Antibody edits against a DUF1830 domain-containing protein

A glutamate at the start of a strand, just past a short polar loop, was the most distinctive residue of this site on a DUF1830 domain-containing protein from Oscillatoriales. Beside it lay a largely nonpolar patch of methionine, isoleucine and phenylalanine side chains. The binder was an antibody Fv. All structures here were predicted, and every verdict on binding was computed from their interfaces rather than measured.

Target sequence, possibly one domain of the protein: MTIALDRLPKKQEQKFLCFYVNTTHKMQIARISNVENQYWERAVFPGERFLFEGVPEAELEIHQAQENGEIRCERFLCQDLKVDE

Starting design: VH: QVQLQQPGAELVKPGASVKLSCKASGYTPALVYFNWVKQRPGQGLEWIGNILAFDGKTNYNEKFKRKATLTVDTSSSTAYMQLSSLTSDDSAVYYCVRWDYSGGIYIYWGQGTLVTVSA VL: DIVMTQAAPSVSVTPGESVSISCRSSKSLVDSNGITYLYWFLQRPGQSPQLLIYRLSNRASGVPDRFSGSGSGTAFTLRISRVEAEDVGVYYCLQNYGATKTFGAGTKLELK

Predicted starting complex, target first:
């Protein structure tokens, strides 16, 4: 690494790769809704895993139906789901 | 705001079947249950069963397991209940009820379909 | 199979006074997280039912604070303060503990 690389401008926007796996035996819905204009959701079947793009403020919502039909939601900071590279 | 559209009335003969519809307005989330509730004239509410919009998984009140069959068509946001082998005891109002997760606990009721079983 | 009992088929109350409606379950409605799955609905004359109280004591959106729910794991009370004419109707409790749901038989509120 040269001195010139140490002086390069840092990225103005930090995007990073995230990883999620559904370790339960139930279907889940994964959703990002707390970043304006970047809403998405998808089904995540039992044992399914996927990669997605995160930003520092984004939260991954994991929705799962309980036996009585009520929906439980867990929230994770996408920064906590980063793939270590 | 979700609106559940049900036909106002159905007139059917004993021994026949009827298929009741419930069309939801707007977007239908994958993790939402359509519930069905029976109310005979001047009587209370009976829960029949429900169906999960995403995969069609059902739960039934044991009393209705041989009477009602629940289905859902996610492409049209429409839930269905078929009632079989109709008798006068099946004459009632049948409500479609959707529990919606978004923004809290919201329970939306249709206006009900009056089923009348007469010869 | 959870049985829900509303022992009083009706109650009468003078407008502006308070009333309580009781409901009992044959089994505790409290889960391992301490959540009680007891709901209250109101059906006004000629209308579909509407949610009043969920999970024992939480008011649904738009429900006035003169409605309150309380209880134990098997005995529940809906209290209505300062009763108004719009409160006339039939009140149902509902258990939503497991995969199946059960309504109580209902209690009719009438004004004197």
């Amino acid at each position: 690494m040269t001195i010139a690389l140490d002086r390069l401008p840092k990225k103005q926007e930090q995007k990073f790769l995230c990883f999620y796996v559904n370790t339960t035996h139930k279907m889940q819905i994964a959703r990002i809704s707390n970043v304006e204009n970047q809403y998405w959701e998808r089904a995540v079947f039992p044992g399914e895993r996927f990669l997605f793009e995160g930003v520092p403020e984004a939260e991954l919502e994991i929705h799962q139906a309980q036996e009585n039909g009520e929906i439980r939601c867990e929230r994770f900071l996408c920064q906590d789901l980063k793939v270590d590279e | 705001q979700v609106q559940l559209q049900q036909p106002g009335a159905e007139l059917v003969k004993p021994g026949a079947s009827v298929k009741l519809s419930c069309k939801a307005s707007g977007y239908t989330p994958a993790l939402v249950y359509f519930n069905w509730v029976k109310q005979r004239p001047g009587q209370g509410l009976e829960w029949i069963g429900n169906i999960l919009a995403f995969d069609g998984k059902t739960n039934y009140n044991e009393k209705f397991k041989r009477k009602a069959t629940l289905t859902v068509d996610t492409s049209s946001s429409t839930a269905y209940m078929q009632l079989s082998s109709l008798t006068s005891d099946d004459s009632a109002v049948y409500y479609c009820v959707r529990w919606d997760y978004s923004g809290g606990i919201y329970i939306y009721w249709g206006q009900g379909t009056l089923v009348t079983v007469s010869a | 199979d959870i049985v829900m009992t509303q022992a009083a088929p009706s109650v009468s109350v003078t407008p502006g006074e308070s009333v309580s409606i009781s409901c009992r379950s044959s089994k505790s409605l409290v889960d391992s997280n301490g959540i009680t799955y007891l709901y209250w609905f109101l059906q006004r004359p000629g209308q579909s039912p509407q949610l009043l109280i969920y999970r024992l004591s939480n008011r649904a959106s738009g429900v006035p604070d003169r409605f309150s729910g309380s209880g134990s794991g098997t005995a529940f009370t809906l209290r209505i303060s300062r009763v108004e004419a719009e409160d006339v109707g039939v009140y149902y409790c509902l258990q939503n503990y497991g995969a199946t749901k059960t309504f109580g038989a209902g209690t009719k509120l009438e004004l004197k």

Heavy and light chain residues carry the prefixes H: and L:, and target residues have none. Numbering is sequential along each chain and follows no antibody scheme.

In the starting model, that glutamate, E70, formed a salt bridge with L:R55, accepted a hydrogen bond from L:Y39 and lay against L:Y37. L:N96 and L:K101 held the loop residue N68. The heavy chain covered the nonpolar patch, with H:L31 among M27, I29, H63, Q64 and I71, H:F54 against M27, A43 and F45, and H:Y101 on I71. Each round edited the best design so far and was compared with it.

Round 1 introduced L:N96S/L:G98E in CDR-L3 and was predicted to boost binding. The serine kept the asparagine's backbone hydrogen bond to N68, but now rested on E70 and hydrogen bonded to it. Position 98 only grazed the loop before and after. H:Y33 and L:Y39 also settled against E70, while H:F54 left F45. A small hydroxyl side chain plausibly fitted well beside the carboxylate, though neither edit was tested alone. Both were carried forward.

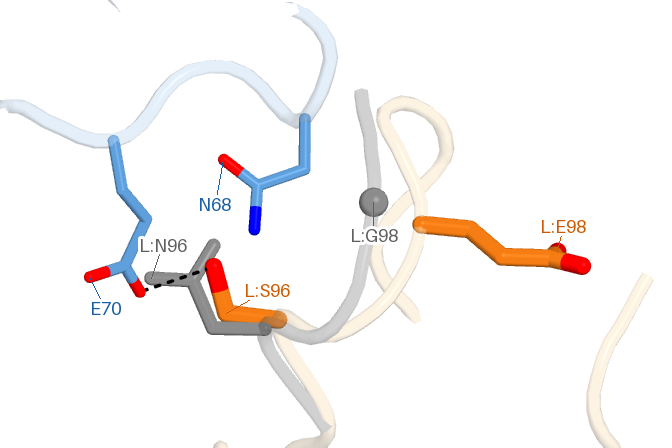
L:N96S/L:G98E near N68 and E70, with the old binder laid onto the new pose, old side chains in gray, new ones in orange and target residues in blue. Here and below, any dashes link polar atoms that lie close in one sampled model; some don't hold up in repeat predictions, and the text doesn't count them.

Round 2 tried L:Y39M/L:S96P/L:Y97F, which underperformed badly in silico. The complex could not be modelled with confidence, so no new contacts could be read. The edits removed the hydroxyls that L:Y39 and L:S96 had offered E70, and proline also restricts the backbone. Either effect could have mattered, and the part played by L:Y97F was unknown.

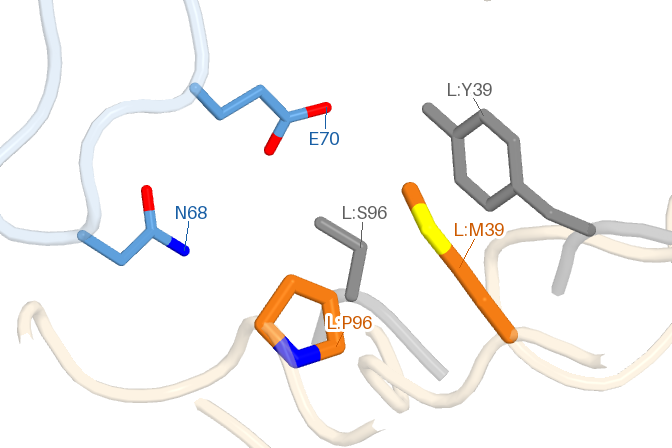
L:S96P and L:Y39M with target residues N68 and E70.

With H:A30P/H:F54Y/L:A99S in round 3, predicted affinity was higher. In CDR-H1, the proline reached M27 as well as I29, which the alanine had already touched. In CDR-H2, the tyrosine stayed on M27 and restored contact with F45. Position 99 leaned on N68 as before. Fuller coverage of the nonpolar patch was a reasonable explanation, but the credit belonged to the set, which became the best design so far.

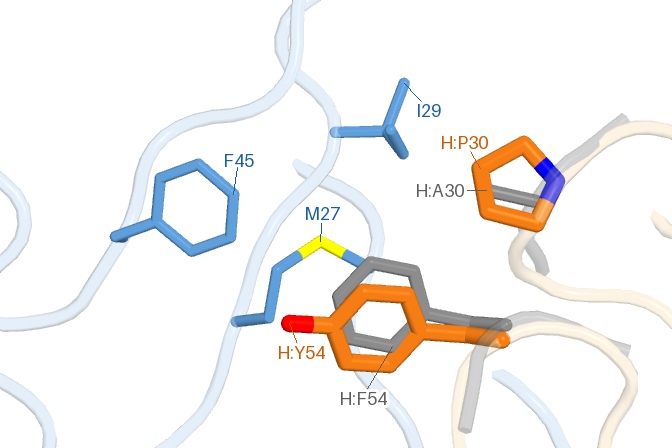
H:F54Y and H:A30P beside M27, I29 and F45.

Round 4, H:Y54N/H:N59H/L:S96N, was computed to be unfavorable. The asparagine at H:54 lost F45 and only brushed M27, and the pose shifted, taking H:P30 and H:L31 off M27 too. The restored L:N96 hydrogen bonded to N68 and E70 but lacked the serine's close fit against E70. H:59 remained peripheral. A short polar group probably covered M27 and F45 poorly, although the edits could not be separated.

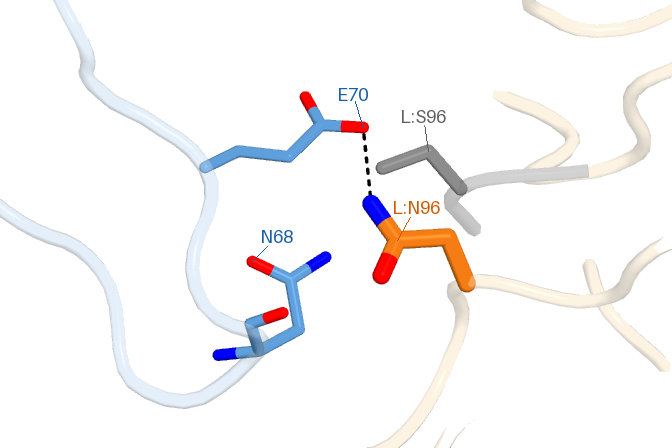
L:S96N next to N68 and E70.

The single edit H:L52S in round 5 was predicted to diminish binding sharply. This CDR-H2 leucine had made only glancing contact with A65 and I71, and the serine made no lasting contact at all. H:Y33 came off E70 and L:S99 off N68. Such small changes hardly explained the size of the loss, and the leucine may have been supporting the neighboring loops.

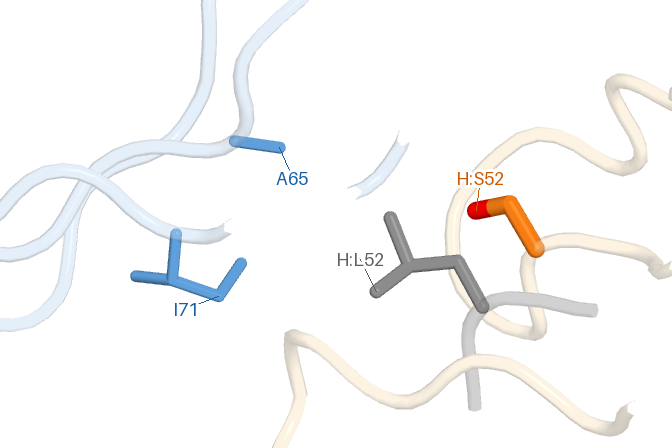
H:L52S with A65 and I71.

Predicted affinity was lower after L:Y37F/L:S99N in round 6. In CDR-L1, the phenylalanine still lay against E70, but without a hydroxyl it lost the hydrogen bond that L:Y37 had by then formed with Q66. Asparagine at L:99 touched N68 just as serine had. The missing bond was the visible difference, though a cost from the larger residue at L:99 remained possible.

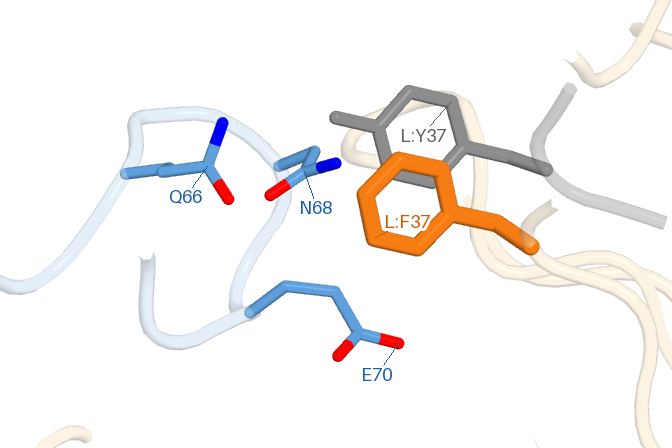
L:Y37F among Q66, N68 and E70.

Round 7 made H:Y101F in CDR-H3 and left predicted binding about the same. Both rings packed against E70 and I71, and the only contact lost was that of L:S99 with N68. In this background the ring appeared to do the work, with little added by its hydroxyl. The tyrosine was retained.

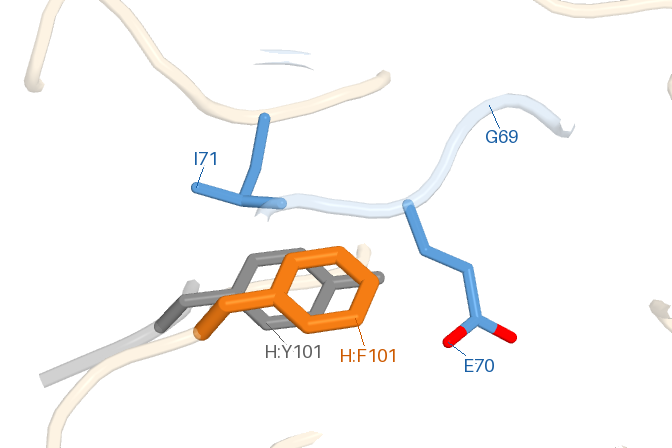
H:Y101F near G69, E70 and I71.

In round 8, H:S102I outperformed the best design so far in silico. The serine had scarcely reached R31, whereas the isoleucine packed against I29, R31 and H63 on the target's strands. A branched nonpolar side chain can cover another isoleucine, a histidine ring and the aliphatic stem of an arginine, which probably outweighed the loss of H:P30 from I29 and H:Y33 from E70. The edit was carried forward, and its model also showed hydrogen bonds from H:Y101 to E70, L:R55 to the I71 backbone, and L:Y97 to N68 through backbone.

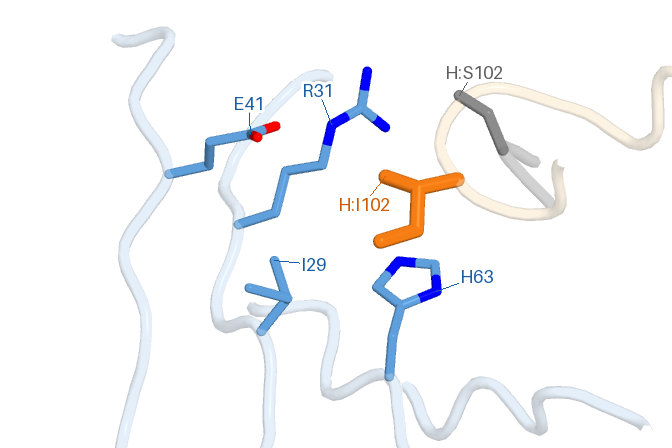
H:S102I with I29, R31, E41 and H63.

L:T100S, in round 9, was computed to be neutral. Neither residue made a persistent contact with the target, so removing a methyl group here had little to act on. The edit was not kept.

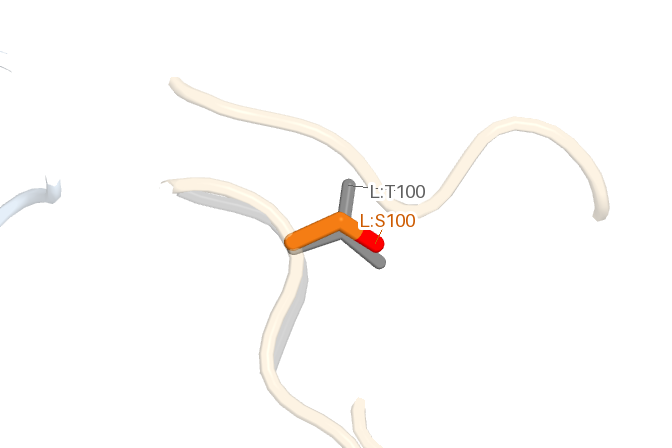
L:T100S, with no target residue close enough to be drawn.

Round 10 combined H:L31E/L:E98D, and predicted affinity was much lower. The glutamate at H:31 kept contact with I29, H63 and I71 and gained a salt bridge with R31, but lost M27. H:P30 also left M27, H:Y54 left F45, and H:Y101 lost its bond to E70, while H:Y27 gained one to E41. L:98 stayed marginal. The likeliest reading was that a salt bridge could not repay the cost of placing a charge in a nonpolar pocket, though H:L31E was not isolated.

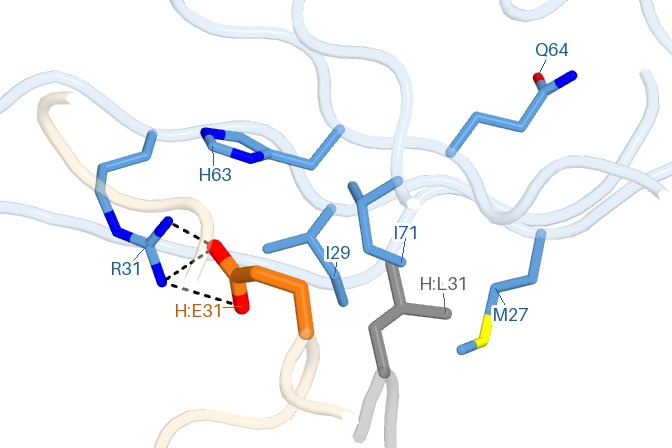
H:L31E amid M27, I29, R31, H63, Q64 and I71.

H:L52Y/L:Y97S in round 11 was computed to be strongly unfavorable. The tyrosine pressed on A65, which the leucine had only skimmed, while L:S97 and L:S96 both lacked the earlier backbone hydrogen bonds to N68. Taken with round 5, this suggested that H:52 needed about the size and shape of leucine, but the light chain edit could also have contributed.

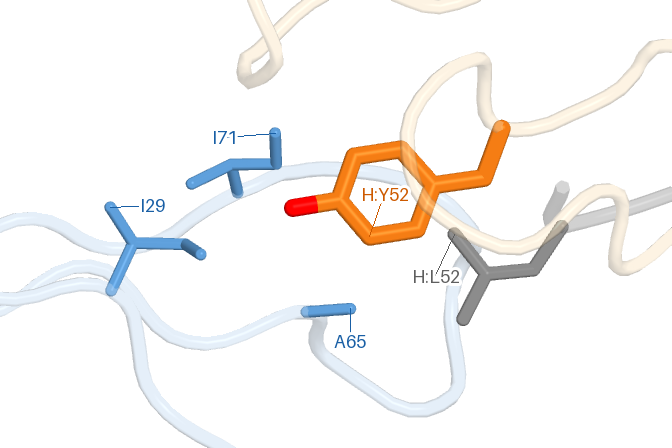
H:L52Y near I29, A65 and I71.

Round 12 tested L:Y97D, with essentially no change in predicted binding. The backbone hydrogen bonds from L:96 and L:97 to N68 again disappeared, as did the contact from L:S99. Those contacts therefore seemed dispensable, which made H:L52Y the stronger suspect in the previous round. L:Y97 stayed.

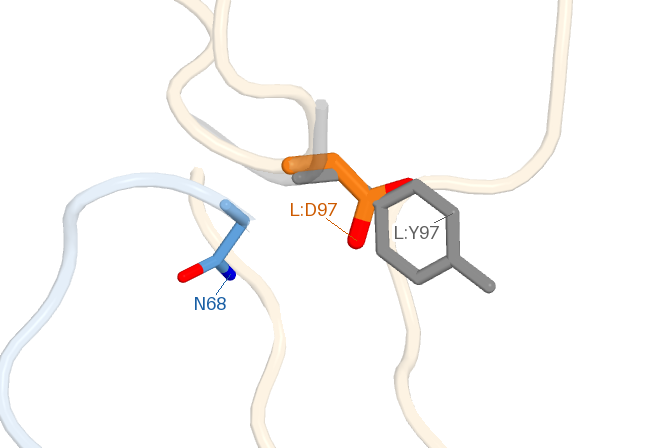
L:Y97D beside N68.

L:Y39N underperformed in silico in round 13. The tyrosine had hydrogen bonded to E70, and the asparagine made no sustained contact with the target. The bonds from L:Y37 to Q66 and from L:S96 to N68 went as well. Asparagine can donate hydrogen bonds, but it was apparently too short to deliver one to the carboxylate from here.

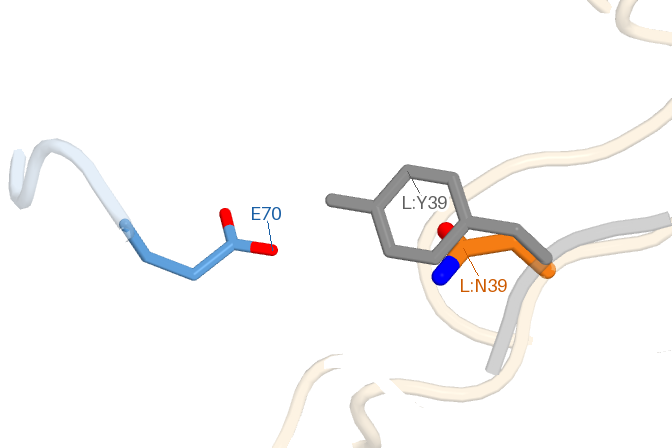
L:Y39N with E70.

Round 14 paired H:L31Y/L:S99G and was predicted to diminish binding greatly. The tyrosine kept the leucine's partners, added Q64 and A65, and hydrogen bonded to the backbones of M27 and A65. However, H:Y54 lost F45, L:Y37 lost Q66, and L:G99 hardly met the loop. The larger ring may have crowded the pocket, or glycine may have loosened CDR-L3. Either way, extra contacts at one position did not make a better predicted interface.

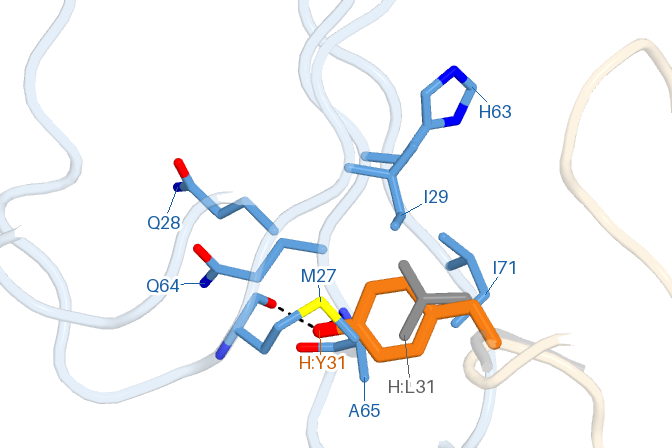
H:L31Y surrounded by M27, Q28, I29, H63, Q64, A65 and I71.

After L:Y97T in round 15, predicted affinity was roughly level. The threonine kept the backbone hydrogen bond to N68, and only the L:S99 contact with N68 dropped out. As with aspartate, the side chain at this position seemed to matter little, and the edit was set aside.

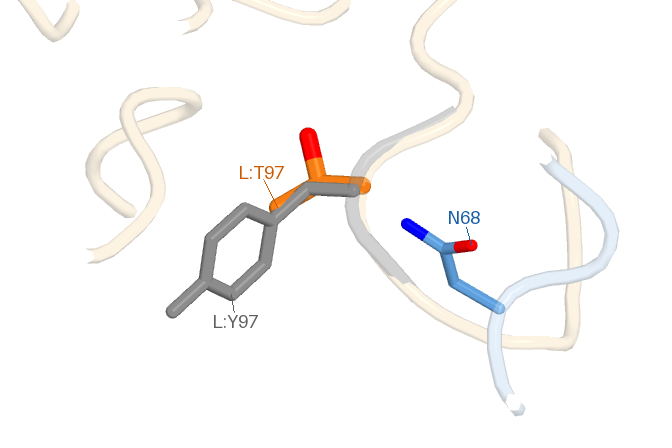
L:Y97T next to N68.

Round 16 brought H:Y33N/L:Y97Q and was computed to be unfavorable. The CDR-H1 tyrosine had lain across G69 and I71, and the asparagine traded that packing for a hydrogen bond to the G69 backbone. L:Q97 kept its backbone bond to N68, while L:S99 lost contact. Since L:97 had tolerated other edits, the missing ring was the more probable cause: glycine leaves a flat surface that suits an aromatic cover.

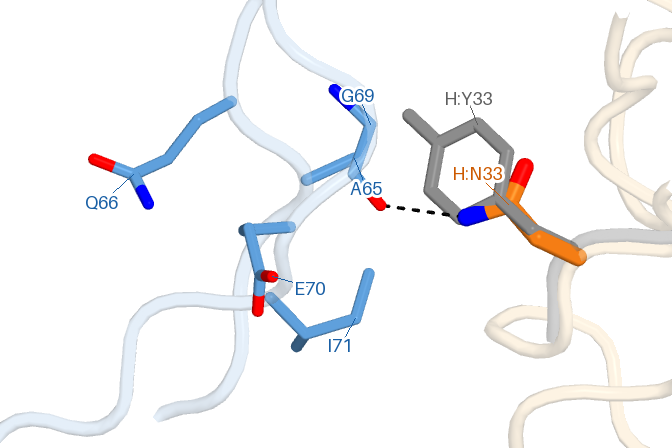
H:Y33N with A65, Q66, G69, E70 and I71.

In round 17, L:S96H alone made predicted affinity far lower. The histidine kept the backbone bond to N68 and packed against G69 and E70, but lost the serine's hydrogen bond to E70. The bonds from H:Y101 to E70, L:Y37 to Q66 and L:R55 to I71 also vanished. The ring was probably too bulky for this spot and disturbed the surrounding network, in keeping with the earlier rounds in which designs carrying serine outperformed those carrying asparagine in silico.

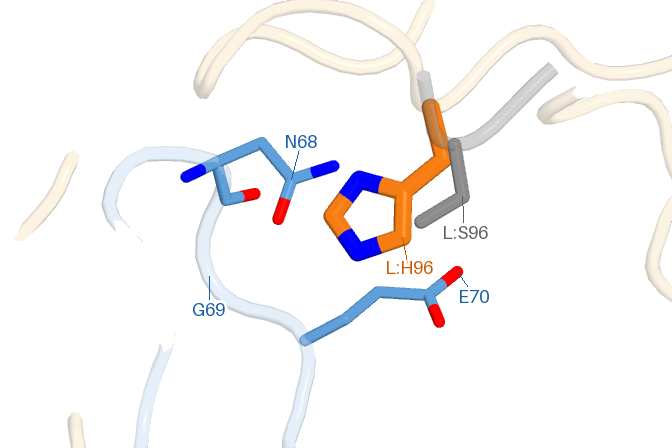
L:S96H against N68, G69 and E70.

Round 18, H:Y54I/L:R55H/L:K101N, underperformed by a wide margin in silico. In CDR-L2, histidine offered E70 a hydrogen bond in place of arginine's salt bridge and no longer reached the I71 backbone. H:I54 kept M27 but lost F45, and L:101 remained marginal. H:P30 and H:L31 slid off M27, and H:Y101 lost its bond to E70, despite new contacts with I29, Q64 and Q66. Both the charge pairing and the nonpolar cover had deteriorated, so no single edit could be blamed.

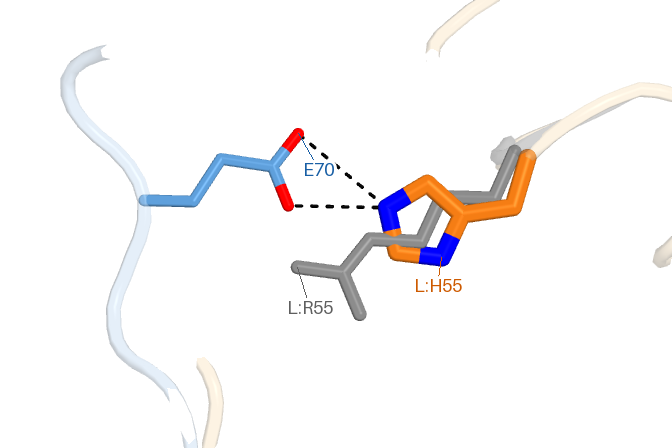
L:R55H beside E70, with the old binder laid onto the new pose.

The best design overall was the one from round 8, carrying H:A30P/H:F54Y/H:S102I/L:N96S/L:G98E/L:A99S. Its interface was modelled with confidence, and its predicted affinity was much higher than that of the starting design.

Final design: VH: QVQLQQPGAELVKPGASVKLSCKASGYTPPLVYFNWVKQRPGQGLEWIGNILAYDGKTNYNEKFKRKATLTVDTSSSTAYMQLSSLTSDDSAVYYCVRWDYIGGIYIYWGQGTLVTVSA VL: DIVMTQAAPSVSVTPGESVSISCRSSKSLVDSNGITYLYWFLQRPGQSPQLLIYRLSNRASGVPDRFSGSGSGTAFTLRISRVEAEDVGVYYCLQSYESTKTFGAGTKLELK

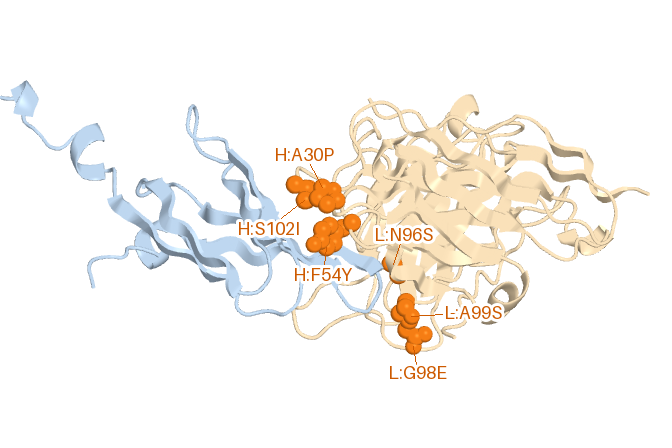
The whole final complex, with the target in pale blue, the binder in pale orange and the side chains that differ from the start as orange spheres.

The predictions favored a binder that surrounded E70 with a positive charge and well-placed hydroxyls: arginine at L:55, a long-reaching tyrosine at L:39 and a small serine at L:96, with L:Y37 bridging to Q66. On the neighboring patch they favored nonpolar side chains of matching size: leucine at H:31 among M27, I29, H63 and I71, isoleucine at H:102 on I29, R31 and H63, and leucine at H:52 at the edge. Aromatic rings suited H:33 over G69 and I71, H:54 over M27 and F45, and H:101 over E70 and I71, with H:P30 adding cover on M27. The support was most direct at H:52, H:102, L:39 and L:96, where single edits changed the outcome, while L:97 and L:100 tolerated the single edits tried.

The predictions argued against bulk at L:96, short side chains at L:39 and H:52, and, less certainly because the edits came in groups, losing the charge at L:55, placing a charge or a large ring at H:31, enlarging H:52, or giving up the rings at H:33 and H:54 for smaller groups.